User: A proline juts from a helix of the target, a hemerythrin domain-containing protein from a Planctomycetota bacterium, and a 68-residue minibinder is modelled against it.

The target sequence is: MEVLDIDGLDYDDMLQQLSCLEPGHSIELVGTRAIVGLLKRLLQDQPLRYELSTIRRRPDEWRVKVIVFGEEEPRSVTSYLGRDHDRLDDLLQQAVKLAAHGEWAETQSLIADFRDGLFWHIEIEERLLFPEFELLSGSSAGGPTEAMRSEHDTIKECVNGLVEAAGAEDHDELARHHADLLGVLVEHNMKEESILYPETDRALNGSARNLLVERMMLGV

The starting binder is: SRRLSDEEIDEELERLEIMLRRLEREGEDHERQIELLRRFIELVEDRRDEITERIYEFFMMVFEWRSR

Computed backbone of the complex, before any changes:
């Protein structure tokens, strides 16, 4: 997988590098927060040709995976956020395997990436997705998104426990927090992937759905 | 959350099918409810081993919210 540092590149330079990718292939772009402006312009200039997935979002390092399409691809909440669930699930599984082998430095690094990625995923859901669903349903009080926000709080507590256990190199505590996390996260993700995401996709017209997913990609 | 037993799944599928048939007889006023219910019945049939009480309750919550 190729990685391109685009900090300090102008738009035309970035676009030239992306134009070398064959359809269906991907590249990771790395830079500071300033790269968001370049990415926003990319999506404006070539609508539905790219998908952007935040891999890492730290003050001095933004890492975004870019997938290039051969022709315009309509966007889907289910596909976009579901792929992010798969990525995060794989990341967690890798971290737990490394911890079982005593590879604590790598474990700590992957758990930090998992926390950052999952907390960002939750933020875009709560800031962008849930409000759209609430508008479709007419209210948020006592409804499905209130339940999902509450589960997000529980999930964050479990993930913070994982970070602490990894920092302490404590195999038993890591295993305990991992089990607690799976006890809520698997069911939570199934409700999203099987019910909430598809219902949002069905209820929005194609233009509104494309825009919503584009906002998620950019974090705006 | 507790996974539903095979017997509980069969009972709930029967109730869902009865509810679906009733809505279909009433017709156009229930198009969103019918579609949502059909999708959930498919989910339960395809992924029986994964259906828990909380997943079922969440569906009913979404169903009621979309039904007005």
């Amino acid at each position: 997988m190729e990685v391109l540092d685009i900090d300090g590149l102008d738009y035309d330079d970035m676009l030239q590098q992306l134009s070398c990718l064959e359809p269906g292939h991907s590249i990771e772009l790395v830079g500071t927060r300033a790269i968001v402006g370049l990415l926003k312009r990319l999506l404006q200039d070539q609508p539905l040709r790219y998908e952007l997935s935040t891999i890492r979002r730290r003050p001095d390092e933004w890492r975004v995976k870019v997938i290039v399409f051969g022709e315009e691809e309509p966007r889907s909440v289910t596909s976009y956020l579901g792929r992010d669930h798969d990525r995060l699930d794989d990341l967690l599984q890798q971290a737990v395997k490394l911890a079982a082998h005593g590879e604590w430095a790598e474990t700590q690094s992957l758990i930090a990436d998992f926390r950052d990625g999952l907390f960002w995923h939750i933020e875009i859901e709560e800031r962008l997705l849930f409000p759209e669903f609430e508008l479709l349903s007419g209210s948020s009080a006592g409804g499905p998104t209130e339940a999902m926000r509450s589960e997000h709080d529980t999930i964050k507590e479990c993930v913070n426990g994982l970070v602490e256990a990894a920092g302490a190199e404590d195999h038993d505590e890591l295993a305990r927090h991992h089990a607690d996390l799976l006890g809520v996260l698997v069911e939570h993700n199934m409700k999203e992937e099987s019910i909430l995401y598809p219902e949002t996709d069905r209820a929005l017209n194609g233009s509104a759905r494309n825009l919503l997913v584009e906002r998620m990609m950019l974090g705006v | 959350s507790r996974r539903l037993s095979d017997e509980e799944i069969d009972e709930e599928l029967e109730r869902l099918e009865i509810m679906l048939r009733r809505l279909e007889r009433e017709g156009e006023d229930h198009e969103r409810q019918i579609e949502l219910l059909r999708r959930f019945i498919e989910l339960v049939e395809d992924r029986r081993d994964e259906i828990t009480e909380r997943i079922y309750e969440f569906f009913m919550m979404v169903f009621e919210w979309r039904s007005r």

What surrounds that proline?

Advisor: That is P144, covered by F58, M61, V62 and W65 on the binder's third helix. Nearby, the target offers nonpolar M148, M190 and I195, and charged E187, K191, E199 and R202. Every structure and binding outcome here comes from computer prediction rather than measurement. Residues numbered up to 68 are the binder's, and higher numbers are the target's. Each mutant is compared with the parent sequence, meaning the best design so far.

User: The N-terminal S1 hydrogen bonds to E187, and R32, on the second helix, sits near the like-charged R202. What is the expected outcome of S1L with R32Y?

Advisor: Binding is likely impaired. Y32 packs against R202, but L1 only rests on E187. Losing that hydrogen bond may outweigh any relief from repulsion, though the mutations are not separated.

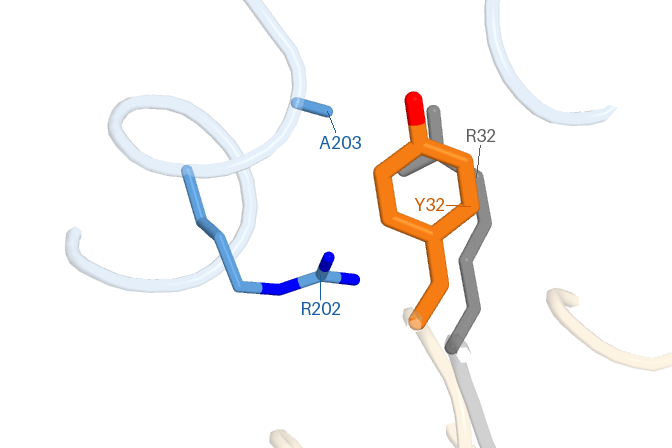
R32Y beside target R202 and A203, with the old side chain gray, the new one orange and target residues blue. These views use one predicted model apiece and draw its polar contacts as dashes; the description keeps to bonds found in a majority of the models.

User: R66, on the third helix, forms a salt bridge with E199, hydrogen bonds to the L136 backbone and lies near R202. Is S1G with R66M harmful or helpful?

Advisor: Neither; the prediction is roughly neutral, so the parent sequence stays. G1 holds E187 through its backbone, while M66 only grazes E199 and R202. Repulsion from R202 may have offset the arginine's polar bonds.

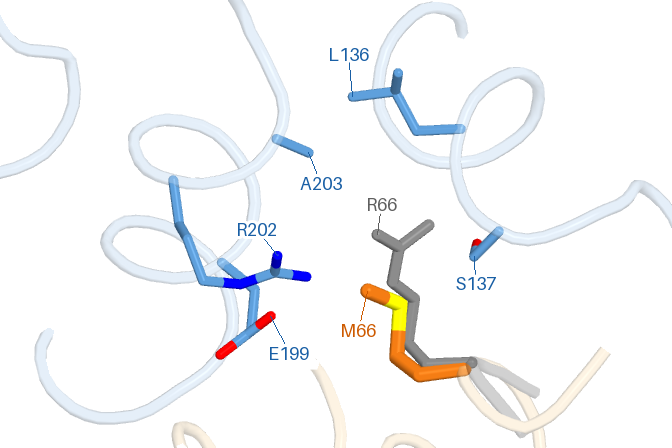
R66M with target L136, E199 and R202.

User: On the second helix, L43 rests on S194 and E50 on M190. Should I expect L43A with E50W to boost binding?

Advisor: No, expect a steep decline. A43 makes no lasting contact, and although W50 reaches M190 and S194, R47 loses M190. The alanine may leave a gap while the tryptophan crowds its neighbor.

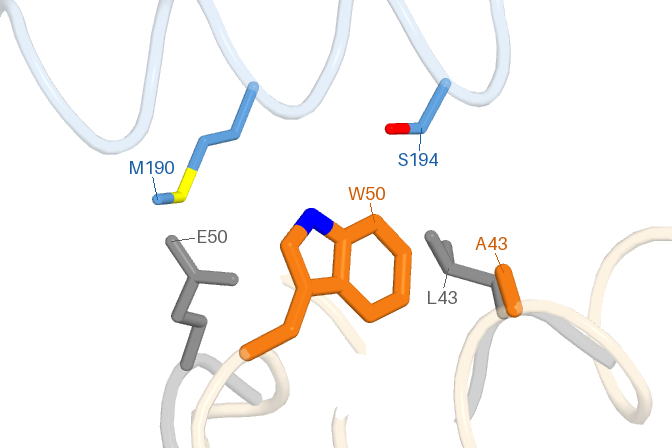
E50W and L43A with target M190 and S194.

User: L36, on the second helix, just brushes E199, the salt bridge partner of R66. Would L36M with R66F make the binder bind any differently?

Advisor: Yes, more strongly in the prediction, and both mutations enter the parent sequence. M36 lies against E199, and F66 settles among F133, L136, S137 and A203. F58 also gains L196, and V62 gains F133. An aromatic ring plausibly suits this largely nonpolar patch better than a charge does, though M36 may contribute.

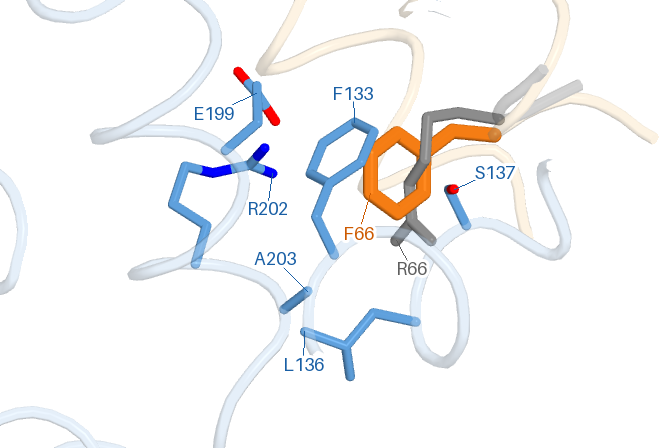
R66F with target F133, L136, S137 and A203.

User: E50 touches M190, and F66 now occupies the F133 patch. What is predicted for E50W with F66R?

Advisor: Binding is likely much impaired. R66 regains its polar bonds, but the F58 contact with L196 and the V62 contact with F133 disappear. W50 touches M190, and R47 again loses it. Both poorer packing and crowding could be responsible.

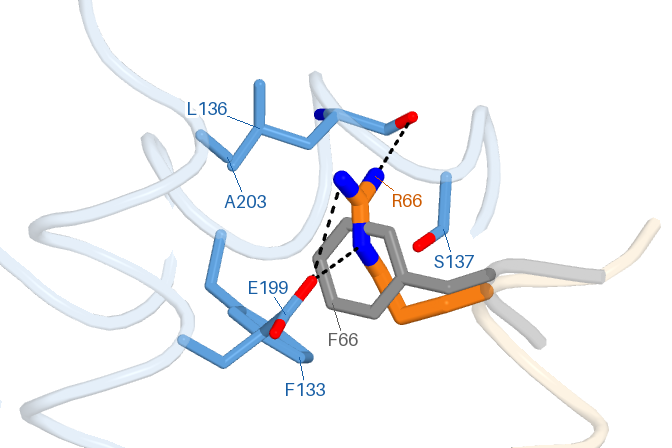
F66R with target F133, L136 and E199.

User: R47 lies on M190, F58 nestles among P144, M148, K191, I195 and L196, F59 skims I195, and F66 covers F133. Are R47Q, F58L, F59Q and F66M together harmful or helpful?

Advisor: Very harmful, by prediction. The model cannot place this mutant reliably, so there are no new contacts to read. Removing several aromatic rings probably strips away much of the nonpolar interface.

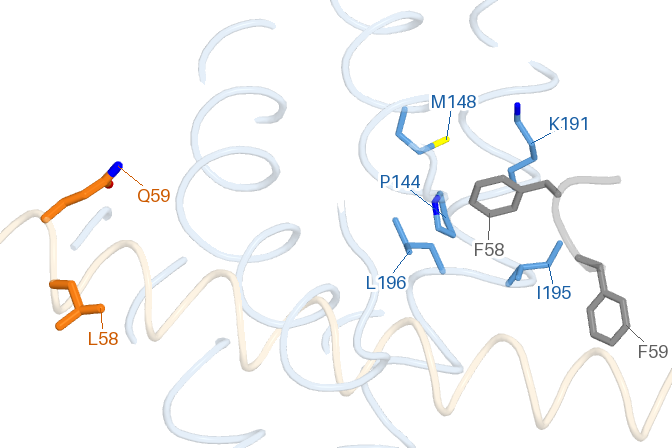
F58L and F59Q laid onto the parent's pose, near target P144, M148 and I195.

User: E31, on the second helix, barely reaches R202. Should I expect a boost from E31Q, R47P, F58M and F66M, which also alter the contacts at M190, M148 and F133?

Advisor: No, expect a large drop. M58 keeps the ring's partners, but M66 retains only F133, and Q31 and P47 have no stable contacts. Proline lacks a backbone NH and may distort the second helix, so the methionines cannot be singled out.

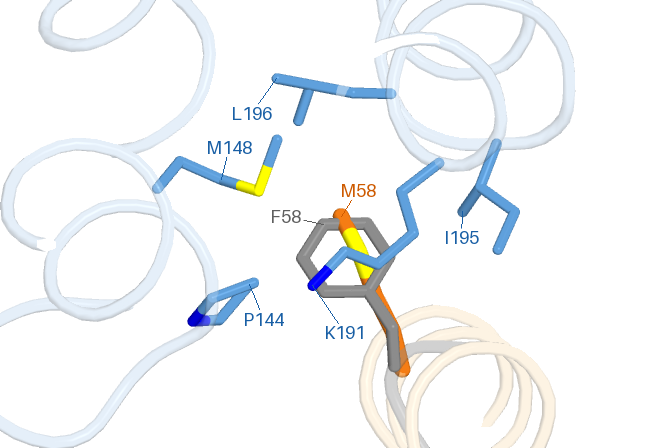
F58M with target P144, M148, K191, I195 and L196.

User: R32 now touches A203, and loop residue I51 grazes M190. I55 contacts E187, M190 and K191, while W65 covers G138, S139, G143 and P144. Would R32W, I51W, I55M and W65L change binding?

Advisor: Yes, it is predicted to weaken. W32 engages R202 and A203, W51 reaches M190, and L65 touches F133, S137, S139 and P144. However, M55 lacks the K191 contact, F58 loses L196 and F66 loses L136. Added bulk may shift the third helix out of its best fit.

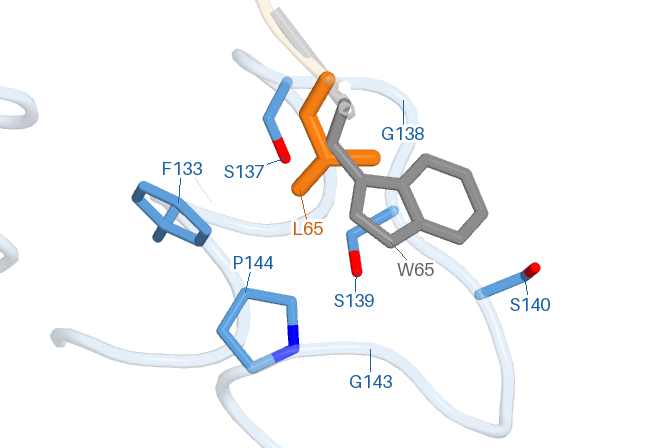
W65L with target F133, S137, S139 and P144.

User: F58 sits between P144, M148 and I195, with F59 at the edge of I195. What is the expected result of F58Y with F59K?

Advisor: Binding is likely severely impaired, and no trustworthy pose emerges. A hydroxyl in that nonpolar hollow, or a charge beside I195, could be costly to bury; either may be the cause.

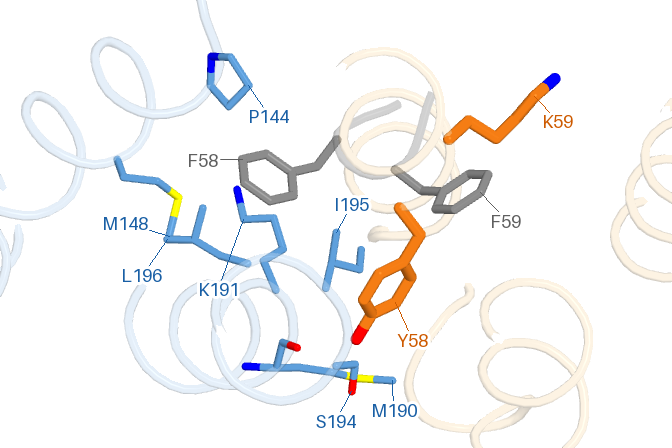
F58Y and F59K laid onto the parent's pose, near target M148, K191 and I195.

User: R54, early in the third helix, leans on E187, and W65 lies along the target's glycine-rich loop. Is R54D with W65A harmful or helpful?

Advisor: Helpful, in the prediction, and both are carried forward. D54 forms a salt bridge with K191 despite the nearby acids E151 and E187. A65 hardly meets S137 and S139, while V62 gains E199. The new charge pair may help, or a small residue may let the helix settle. Either way, the tryptophan appears dispensable.

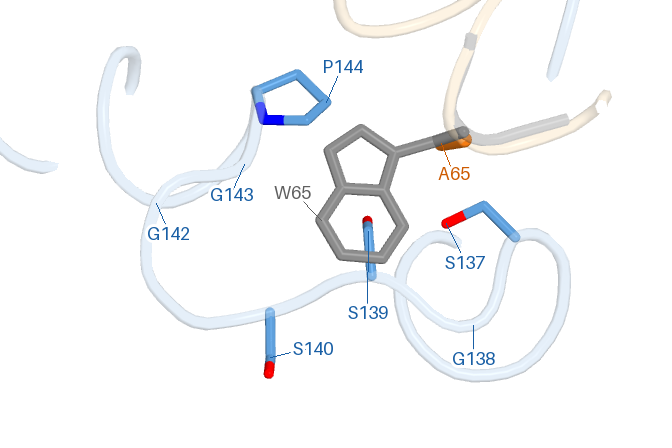
W65A with target S137, S139, G143 and P144.

User: E35, on the second helix, rests against R202, and F66 against F133, L136, S137 and A203. Should I expect E35K with F66S to strengthen binding?

Advisor: No, a decline is likely. S66 hydrogen bonds to E199 but leaves the nonpolar patch, and K35 puts a positive charge against R202. A single hydrogen bond probably cannot replace the ring's packing, and repulsion may add to the cost.

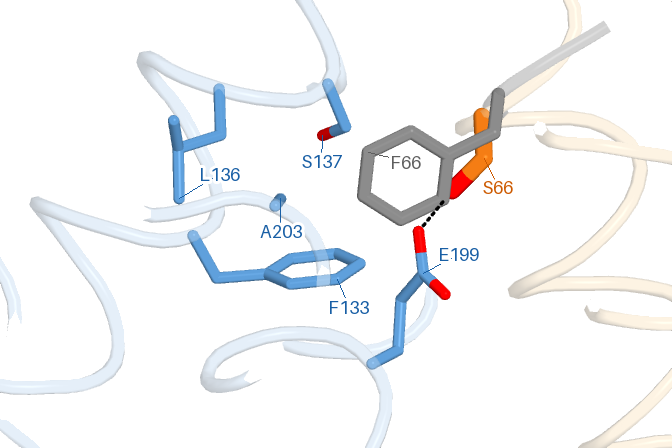
F66S with target F133, L136, A203 and E199.

User: S1 holds E187 through its backbone, F40 on the second helix brushes I195, and R47 and I55 contact M190. Would S1N, F40D, R47K and I55E alter binding?

Advisor: Yes, the model has it binding far more weakly. N1 still bonds to E187 and K47 still touches M190, but E55 brings a negative charge up to E187, and D40 sits by nonpolar I195. Those acids are the likeliest culprits.

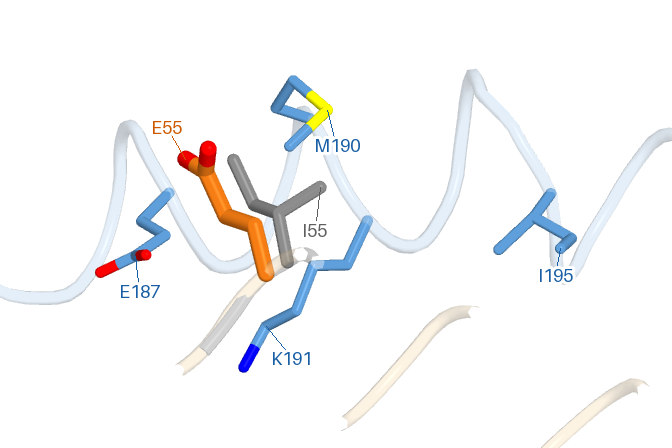
I55E with target E187, M190 and K191.

User: D54 pairs with K191, and V62 contacts F133, P144, I195 and E199, between the F58 and F66 rings. What is expected of D54F, F58M, V62H and F66L?

Advisor: Binding is likely greatly impaired, with no dependable pose. The salt bridge and both rings go at once, and histidine may be too large and polar for the valine's place.

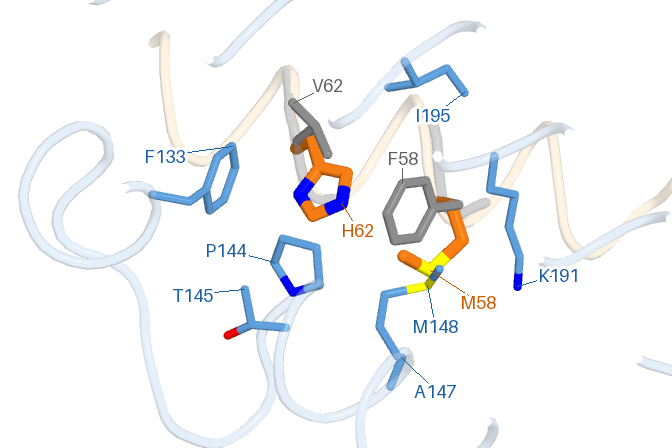
F58M and V62H laid onto the parent's pose, near target F133, P144, M148 and I195.

User: E35 and R39, on the second helix, both touch R202, and R39 forms a salt bridge with E199. Is E35D with R39H harmful or helpful?

Advisor: Neither; it is predicted to be about neutral and is not kept. D35 loses steady contact, while H39 packs against R202 and hydrogen bonds to it. That bond and reduced repulsion may balance the lost salt bridge.

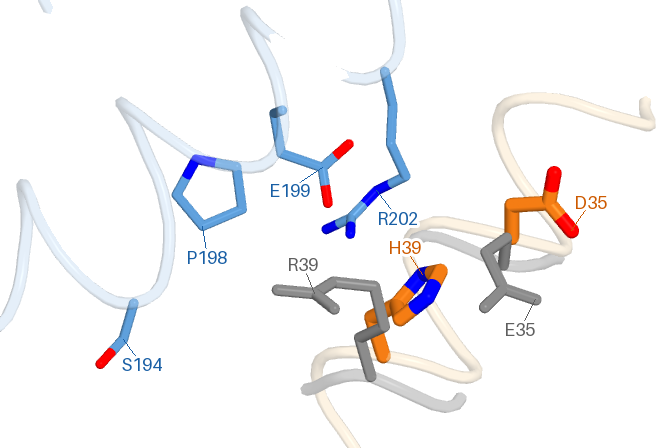
R39H and E35D with target E199 and R202.

User: R32 touches A203, E35 touches R202, F59 now lies on I195, and the C-terminal R68 grazes S139. Should I expect a gain from R32F, E35D, F59M and R68Q?

Advisor: Yes, a boost is likely, and all four join the parent sequence. F32 packs against R202 and A203, with a backbone hydrogen bond to R202. M59 keeps I195, F40 gains E199 and L43 gains I195, while D35 and Q68 hardly touch the target. The second helix may seat better, but F32 cannot claim the credit, since Y32 and W32 made similar contacts in mutants that fared worse.

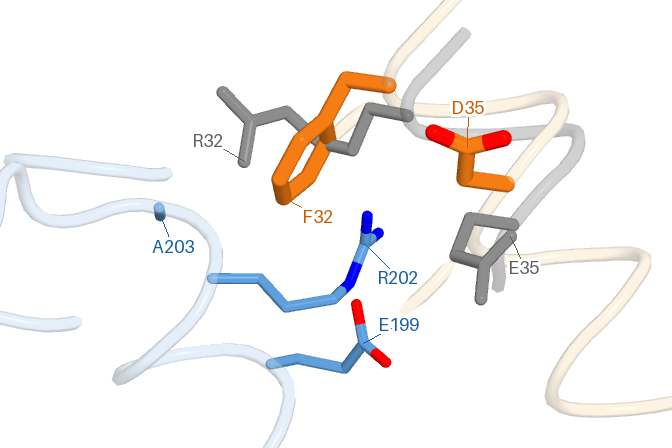
R32F and E35D with target R202 and A203.

User: D35 skims R202, M61 covers G143 and P144, and F58 and V62 flank P144 and I195. Would D35Y, F58G, M61F and V62E make a difference?

Advisor: Yes, predicted binding is much weaker, and the pose becomes uncertain. Glycine presumably empties the hollow and loosens the helix, while glutamate brings a charge into nonpolar surroundings near E199.

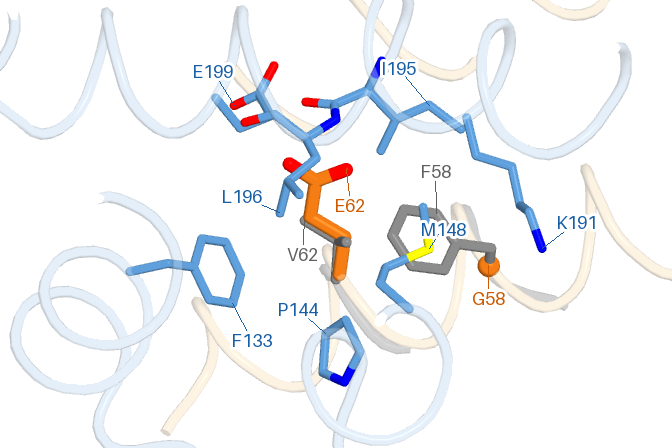
V62E and F58G laid onto the parent's pose, near target P144, M148, I195 and E199.

User: L43 contacts S194 and I195, and D54 pairs with K191 between E151 and E187. What is the expected outcome of L43I with D54N?

Advisor: Binding is likely comparable, so the parent sequence stands. I43 keeps only S194, and N54 hydrogen bonds to E151, E187 and K191. A neutral amide may suit this mixed-charge cluster about as well as aspartate.

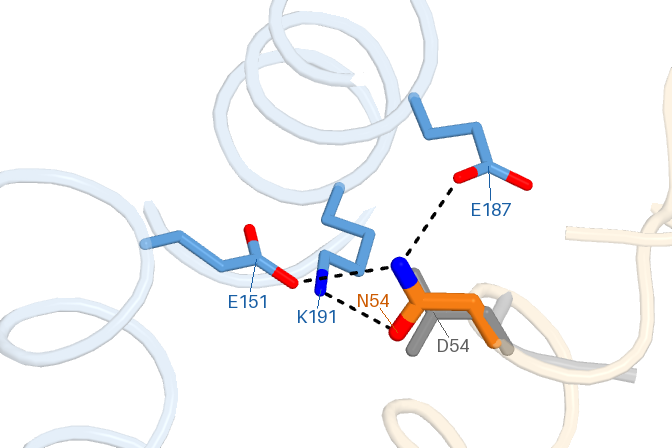
D54N with target E151, E187 and K191.

User: Which design comes out best overall?

Advisor: The one carrying R32F, E35D, L36M, R54D, F59M, W65A, R66F and R68Q. It has a confidently modelled interface and is predicted to bind far better than the starting design.

Its sequence is: SRRLSDEEIDEELERLEIMLRRLEREGEDHEFQIDMLRRFIELVEDRRDEITEDIYEFMMMVFEAFSQ

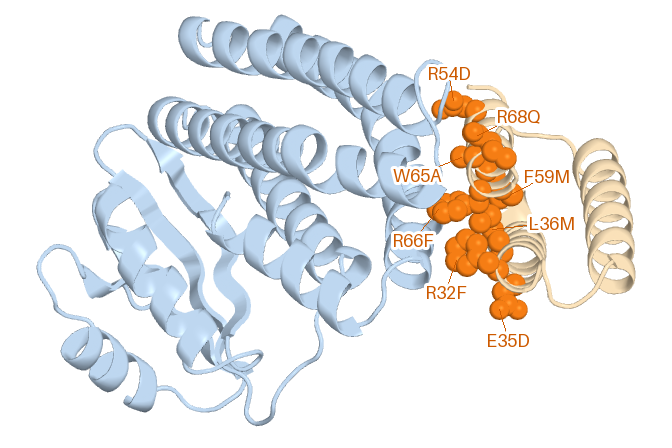
The final complex, with the target pale blue, the binder pale orange and side chains that differ from the start as orange spheres.

User: What does this target want from a binder?

Advisor: The predictions favor a nonpolar face on the third helix: phenylalanine at 58 against M148 and I195, compact valine at 62 by P144, and phenylalanine at 66 on F133 and L136. Methionine serves at 59 and alanine at 65. From the second helix, the best design adds L43 against S194 and I195, M36 against E199 and F32 beside R202.

At the rim, the predictions favor a hydrogen bond from position 1 to E187, and aspartate or asparagine at 54 facing K191. They argue against tryptophan at 50, proline at 47, serine at 66, charges at 40, 55, 59 or 62, and replacing F58. Since the mutations always come in groups, each of these preferences is an inference.